Mutating a nanobody against archaeal ribonuclease P protein component 1

A phenylalanine on a β strand, with isoleucines and a valine for neighbors, marks a hydrophobic patch on archaeal ribonuclease P protein component 1. That protein is the target, and the binder is a nanobody. Every structure and verdict here comes from a prediction of the interface and its quality, with no experiment behind it.

Target sequence: MQLNRKDVIRSELIGTTIKIVDSKNPSLIGNEGKIIDETKNSFKIAYNDKTKVVLKEQITFDIKFKNQTIRVDGKLFVGKPEDRIKK

Starting nanobody: DVQLVESGGGLVQPGGSLRLSCAASGRTSSINAMGWFRQAPGKAREFVVAITRGGGTIDAVSLEGRFTISRDNAKNTVYLQINSLRPEDTAVYYCASSSSRDILKMVTEEGVDYWGQGTLVTVSS

Predicted structure:
Amino acid sequence: MQLNRKDVIRSELIGTTIKIVDSKNPSLIGNEGKIIDETKNSFKIAYNDKTKVVLKEQITFDIKFKNQTIRVDGKLFVGKPEDRIKK
Amino acid sequence: DVQLVESGGGLVQPGGSLRLSCAASGRTSSINAMGWFRQAPGKAREFVVAITRGGGTIDAVSLEGRFTISRDNAKNTVYLQINSLRPEDTAVYYCASSSSRDILKMVTEEGVDYWGQGTLVTVSS
Repeated sequence: MQLNRKDVIRSELIGTTIKIVDSKNPSLIGNEGKIIDETKNSFKIAYNDKTKVVLKEQITFDIKFKNQTIRVDGKLFVGKPEDRIKK
Repeated sequence: DVQLVESGGGLVQPGGSLRLSCAASGRTSSINAMGWFRQAPGKAREFVVAITRGGGTIDAVSLEGRFTISRDNAKNTVYLQINSLRPEDTAVYYCASSSSRDILKMVTEEGVDYWGQGTLVTVSS
């Protein structure tokens, strides 16, 4: 079975801005950036003119969702994005 | 079907604390997340906090960490610890559950599958 770009399910979190408020890696705390890509275990985050890959399970972060700011344990998003999006 | 029963509401003074409970019964194996909403007089019902079966949590940042959820899986019960209570916390608090694997569904009323009847918390000024 051949997959192409159109078959890839985008994460609902791509394009959102997050602020890391806690992490096992202290250098991440306080960083604010946009999620630009997501894998099973990681987010790729754009910070100003840099990018970093962070492990979902290592961070707690704030997102803006439906006019609220929600604090989220990143381990909740471990797993394939398509599995999380389907009902 | 799932039934949710809240308890623990009451009258408290500002600065006080209160612990709410929500016991789930019925088809509880279908529950992926439980949480709390609240509705203050004259306002829309708003999200407070939720917890998954695995123990991960999400919470409304505007509540400044004063609201802590915990879960007793053996009893199918979640607890809401409310600290440093303020008059604006006066509301009916509703237990909520969802079978969705997308925890962000717990942030909106539309994503909730089952509601409790609510328990009133009054914070005197």

At the outset, binder Asp59 and Val61 pair backbone to backbone with target Arg71 and Thr69. From CDR2, Ile58 covers target Ile70 and Val72. From CDR3, Leu104 sits among target Ile63, Phe65 and Phe77. Each mutant is built on the best design so far, called the reference, and is judged against it.

The first mutant, Asn32Tyr/Gly56Tyr, is computed to be favorable. Asn32 in CDR1 has no lasting partner, and Gly56 in CDR2 only grazes target Leu76. Tyr32 now reaches target Ile85, while Tyr56 lies against target Asp73, Lys75, Leu76 and Lys87, where a flat ring suits the leucine and the aliphatic stems of the lysines. Binder Thr52 and Gly54 also gain hydrogen bonds to the backbone of Lys87, the target's last residue. The pair seems to bring the C-terminal tail into the interface, although this mutant cannot divide the credit. Both tyrosines enter the reference.

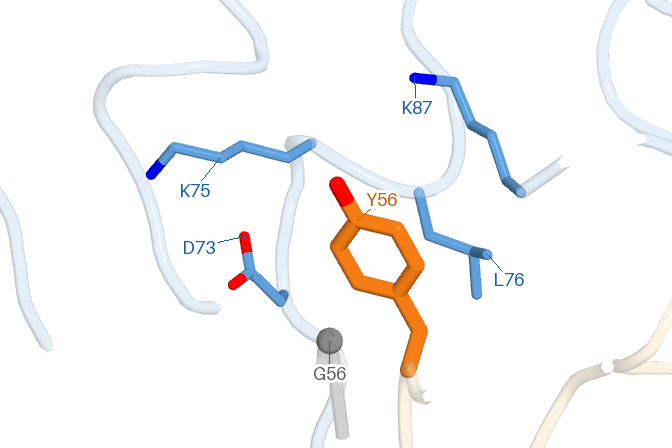
Gly56Tyr with target Asp73, Lys75, Leu76 and Lys87, the old residue in gray, the new in orange and the target in blue. Dashes in these pictures mark polar contacts in a single prediction; only those that persist from model to model count as bonds in the text.

Gly54Tyr is predicted to be damaging. The glycine bonds through its backbone to target Lys87, whereas the tyrosine finds no stable contact, and binder Thr52 and Tyr56 let go of Lys87 too. This turn probably needs a conformation or a close approach that glycine allows best. The reference keeps Gly54.

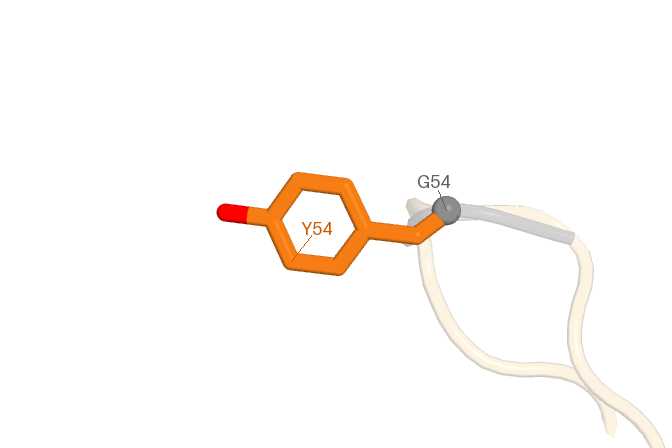
Gly54Tyr, with the old binder laid onto the new pose and no target residue near enough to draw.

Ile58Phe is predicted to be advantageous. Either side chain rests on target Ile70 and Val72, but the ring presumably covers that hydrophobic strand surface more fully. Elsewhere, binder Tyr32 picks up target Lys87, and binder Thr52 and Ile103 settle on target Leu76, though binder Leu104 leaves target Phe77. Phe58 is carried forward.

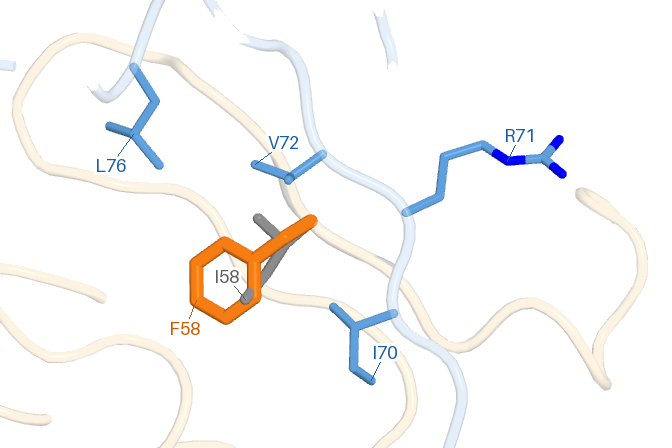
Ile58Phe beside target Ile70, Arg71, Val72 and Leu76.

The triple mutant Thr52Arg/Asp102Trp/Leu104Arg is computed to be strongly unfavorable. No reliable pose emerges, so there are no new contacts to read. In the reference, Thr52 touches target Leu76 and Lys87, Asp102 lies against target Glu12, and Leu104 covers target Ile63 and Phe65. Forcing a charge onto that last, nonpolar surface is a plausible cause, but any of the mutations could contribute, and none is kept.

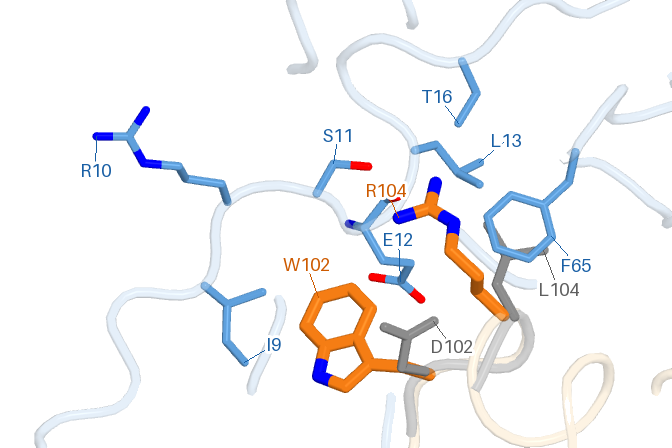
Leu104Arg and Asp102Trp laid onto the earlier pose, with target Ile9, Arg10, Ser11, Glu12, Leu13, Thr16 and Phe65.

Thr52Val, which trades a hydroxyl for a methyl, is predicted to be damaging. Valine still touches target Leu76 but cannot make threonine's hydrogen bond to the Lys87 backbone, and binder Tyr32, Gly54 and Tyr56 all lose that lysine. Since the shape hardly changes, the hydroxyl appears to hold the tail where its neighbors can reach it. Thr52 stays.

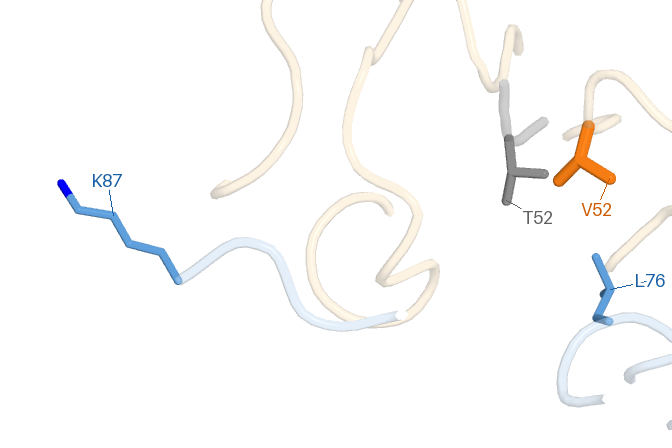
Thr52Val with target Leu76 and Lys87.

For Thr52Glu/Phe58Met/Asp59Arg, the result is computed to be unfavorable. Glu52 keeps target Leu76 but drops the bond to Lys87, and Met58 still covers target Ile70 and Val72. Arg59 preserves the backbone pairing with target Arg71 and leans on it, bringing like charges together. The pose shifts and CDR2 releases the terminal lysine. The blame cannot be apportioned, and the reference stands.

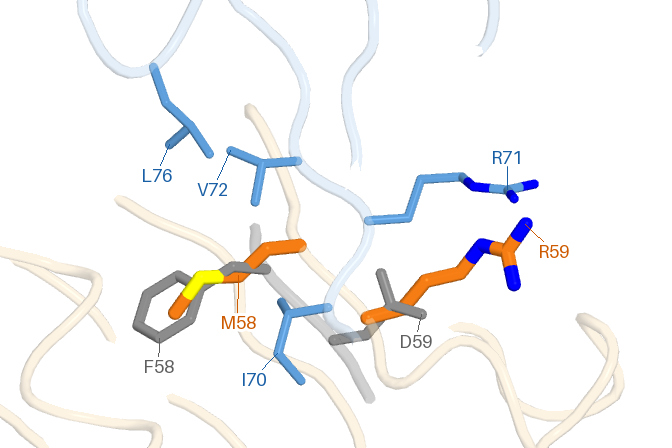
Phe58Met and Asp59Arg with target Ile70, Arg71, Val72 and Leu76.

Tyr56Gly/Phe58Ile/Arg101Gly is predicted to be severely damaging. Ile58 retains target Ile70 and Val72, but the glycines merely brush the surface where Tyr56 covered target Lys75, Leu76 and Lys87 and Arg101 met target Ile85. The binder moves and its hydrogen bonds to target Lys87 disappear, probably because so much supporting bulk has gone. The mutant is set aside.

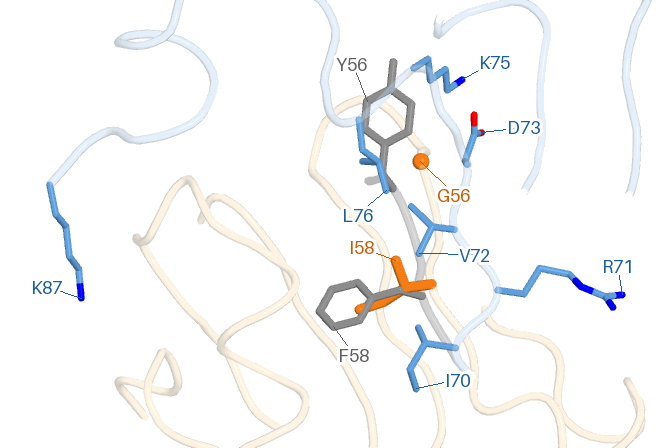
Phe58Ile and Tyr56Gly with target Ile70, Arg71, Val72, Asp73, Lys75, Leu76 and Lys87.

The pair Tyr32Val/Leu104Phe is computed to be unfavorable. Val32 loses the tyrosine's contact with target Lys87 and finds no other. Phe104 keeps target Ile63 and Phe65 and extends to Val72 and Phe77. That wider reach either fails to offset the loss in CDR1 or is itself a poor fit, and neither mutation is retained.

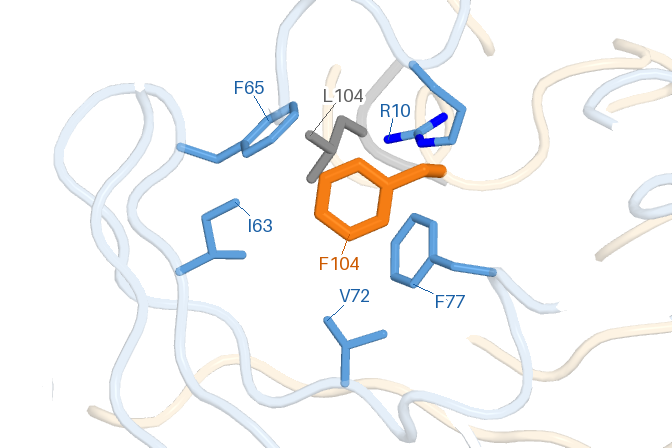
Leu104Phe, the old binder laid onto the new pose, with target Arg10, Ile63, Phe65, Val72 and Phe77.

On its own, Tyr56Gly is predicted to be highly damaging. Glycine only skims target Asp73, Lys75 and Leu76, and binder Tyr32, Thr52 and Gly54 all lose target Lys87. A new backbone bond from binder Thr57 to target Asp73 does not compensate. This isolates Tyr56 as a major contributor, likely a platform for the tail, and it remains in place.

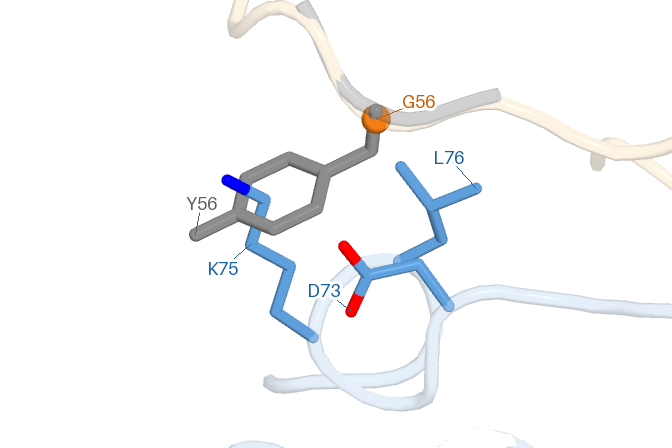
Tyr56Gly, the old binder laid onto the new pose, with target Asp73, Lys75 and Leu76.

Tyr32Arg is computed to be very unfavorable. The ring's contact with target Lys87 gives way to a hydrogen bond to the backbone of target Ile85. A flexible cation is probably a poor substitute for an aromatic face, especially beside so basic a tail. The reference keeps its tyrosine.

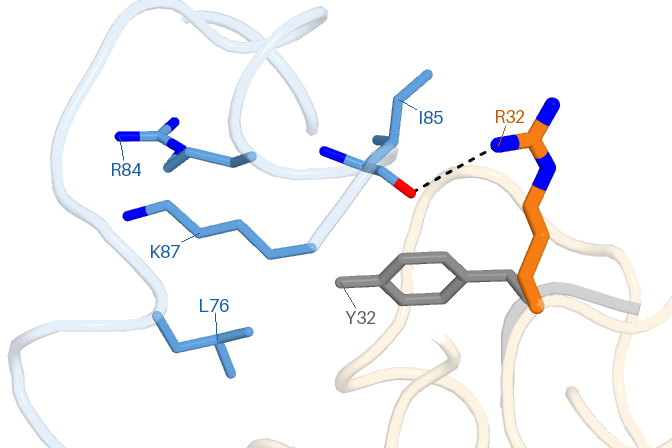
Tyr32Arg with target Leu76, Arg84, Ile85 and Lys87.

In CDR3, Ser100Asp/Asp102Gly/Thr108Ser is predicted to be advantageous. Position 100 has no persistent contact before or after, and Ser108 touches target Phe65 as threonine did. Gly102 removes a carboxylate that sat against target Glu12, so relief of repulsion is an attractive explanation, though not an isolated one. Binder Arg53 and Phe47 gain hydrogen bonds to target Ile85 and Gln68 respectively, and binder Ile103 exchanges target Leu76 for Val72. All three mutations join the reference.

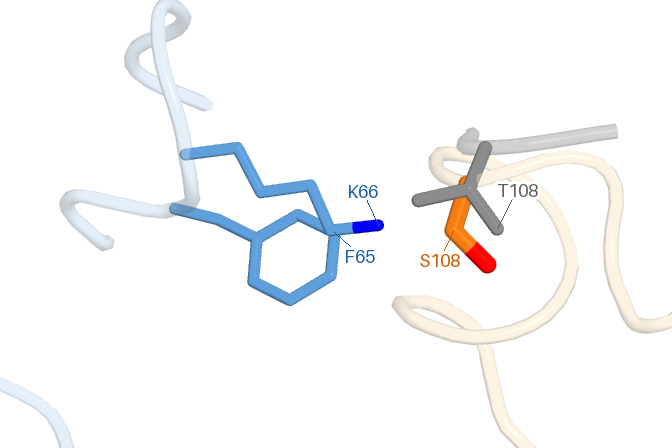
Thr108Ser with target Phe65 and Lys66.

Leu104Tyr is computed to be strongly unfavorable. Leucine nestles among target Glu12, Leu13, Ile63 and Phe65, with a backbone hydrogen bond to Glu12. Tyrosine gains a hydrogen bond to target Thr16 but gives up that backbone bond and the Leu13 contact. The pocket seems to suit a compact aliphatic group better than a long aromatic one, so Leu104 stays.

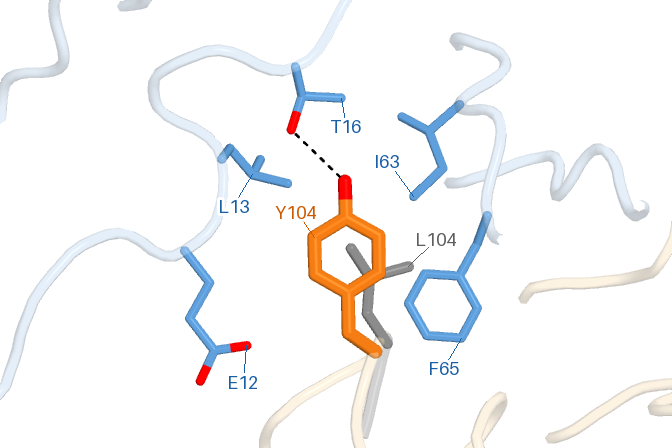
Leu104Tyr with target Glu12, Leu13, Thr16, Ile63 and Phe65.

Thr52Val/Gly54Lys/Tyr56Arg is predicted to be damaging. Arg56 forms a salt bridge with target Asp73 and still lies on Lys75 and Leu76, although its charge is now near that of Lys75. Val52 retains only target Leu76, and Lys54 loses glycine's backbone bonds to target Lys86 and Lys87. The salt bridge apparently cannot pay for releasing the tail, and the reference is unchanged.

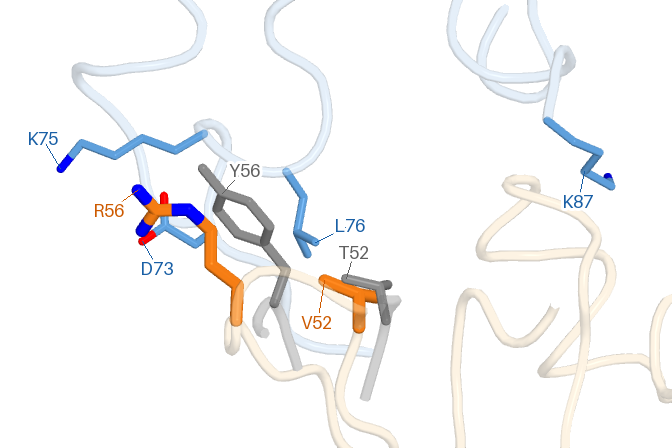
Tyr56Arg and Thr52Val with target Asp73, Lys75, Leu76 and Lys87.

Together, Gly54Ala/Gly55His/Ser108Pro are computed to be highly unfavorable. Ala54 loses the backbone bonds to target Lys86 and Lys87, His55 lacks even glycine's glancing touch on Lys87, and binder Thr52 and Arg53 lose their bonds to the tail. Pro108 still meets target Phe65. The contacts point toward the CDR2 turn without clearing the proline, and all three are dropped.

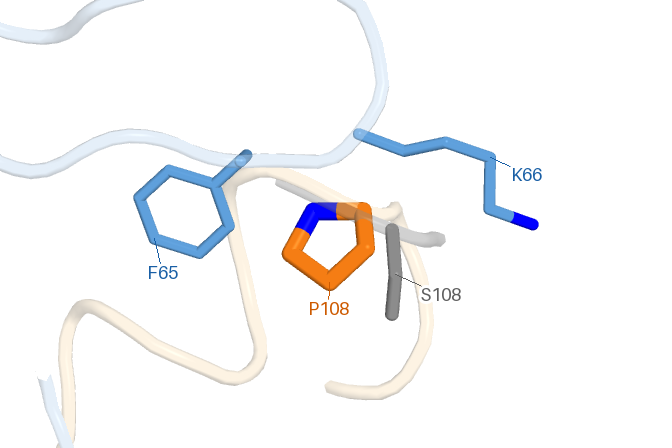
Ser108Pro with target Phe65 and Lys66.

Tyr32Ile is predicted to be severely damaging. Tyrosine spans target Ile85 and Lys87, whereas isoleucine reaches only Ile85, from which binder Arg53 and Arg101 withdraw. Valine, arginine and isoleucine have each failed to keep the lysine contact, suggesting that the ring's length and flatness matter. Tyr32 is retained.

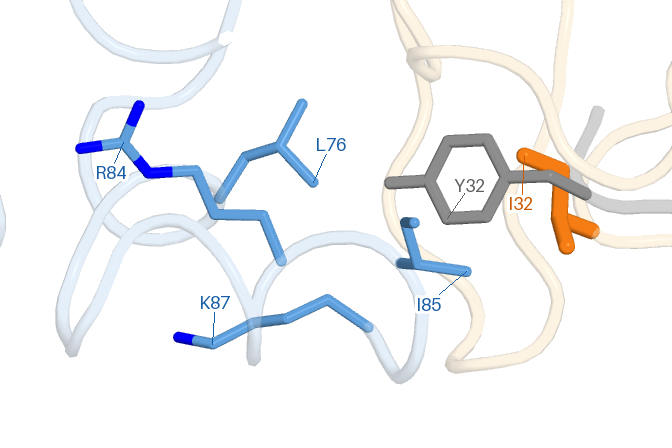
Tyr32Ile with target Leu76, Arg84, Ile85 and Lys87.

With Ser108Arg, the outcome is computed to be very unfavorable. Arginine touches target Phe65 as serine does, while binder Arg53 loses its bond to target Ile85 and binder Ile103 regains target Leu76. These modest changes do not explain so large an effect. The reference keeps serine.

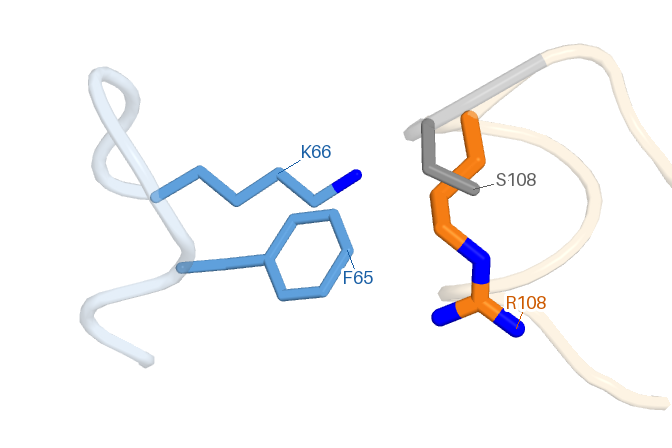
Ser108Arg with target Phe65 and Lys66.

Gly54Lys/Asp59Trp/Arg101Tyr is predicted to be damaging. Trp59 maintains the backbone pairing with target Arg71 and adds side-chain contact, and Tyr101 takes over arginine's place on target Ile85. Lys54, however, forfeits the bonds to target Lys86 and Lys87, and binder Tyr32, Thr52 and Arg53 lose tail contacts too. This resembles the other replacements of Gly54, making it the likeliest cause, and the mutant is not adopted.

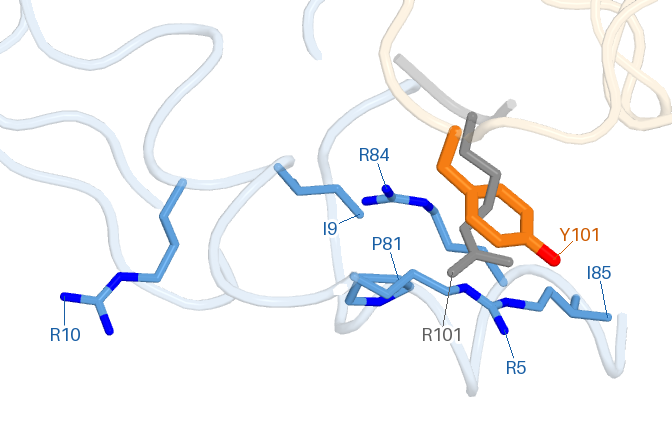
Arg101Tyr with target Arg5, Ile9, Arg10, Pro81, Arg84 and Ile85.

The best design overall is therefore Asn32Tyr/Gly56Tyr/Ile58Phe/Ser100Asp/Asp102Gly/Thr108Ser. It is computed to be far more favorable than the starting nanobody, and its interface is predicted with confidence.

Final nanobody: DVQLVESGGGLVQPGGSLRLSCAASGRTSSIYAMGWFRQAPGKAREFVVAITRGGYTFDAVSLEGRFTISRDNAKNTVYLQINSLRPEDTAVYYCASSSDRGILKMVSEEGVDYWGQGTLVTVSS

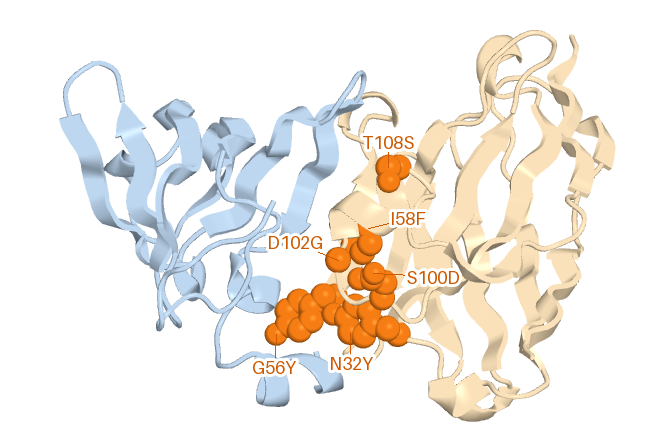
The whole final complex, with the target pale blue, the binder pale orange and the side chains that differ from the start as orange spheres.

The predictions favor a binder that holds both the target's hydrophobic strands and its C-terminal tail. Along the strands, binder Asp59 and Val61 supply backbone pairing, and an aromatic ring at 58 covers target Ile70 and Val72. Aliphatic Ile103, Leu104 and Val107 in CDR3 fill the patch around target Phe65, with a small residue at binder position 108. Leaving no acid at binder position 102, opposite target Glu12, may also help.

At the tail, the predictions favor tyrosines at binder positions 32 and 56 against target Lys87, a threonine hydroxyl at 52 to bond to its backbone, and glycine at 54. They disfavor removing either ring, adding a side chain at 54, putting tyrosine at 104 (and perhaps other bulky or charged groups), and placing arginine at 32 or 108. No mutant that gives up the hydrogen bonds to target Lys87 is predicted to improve on its reference, whatever it gains elsewhere.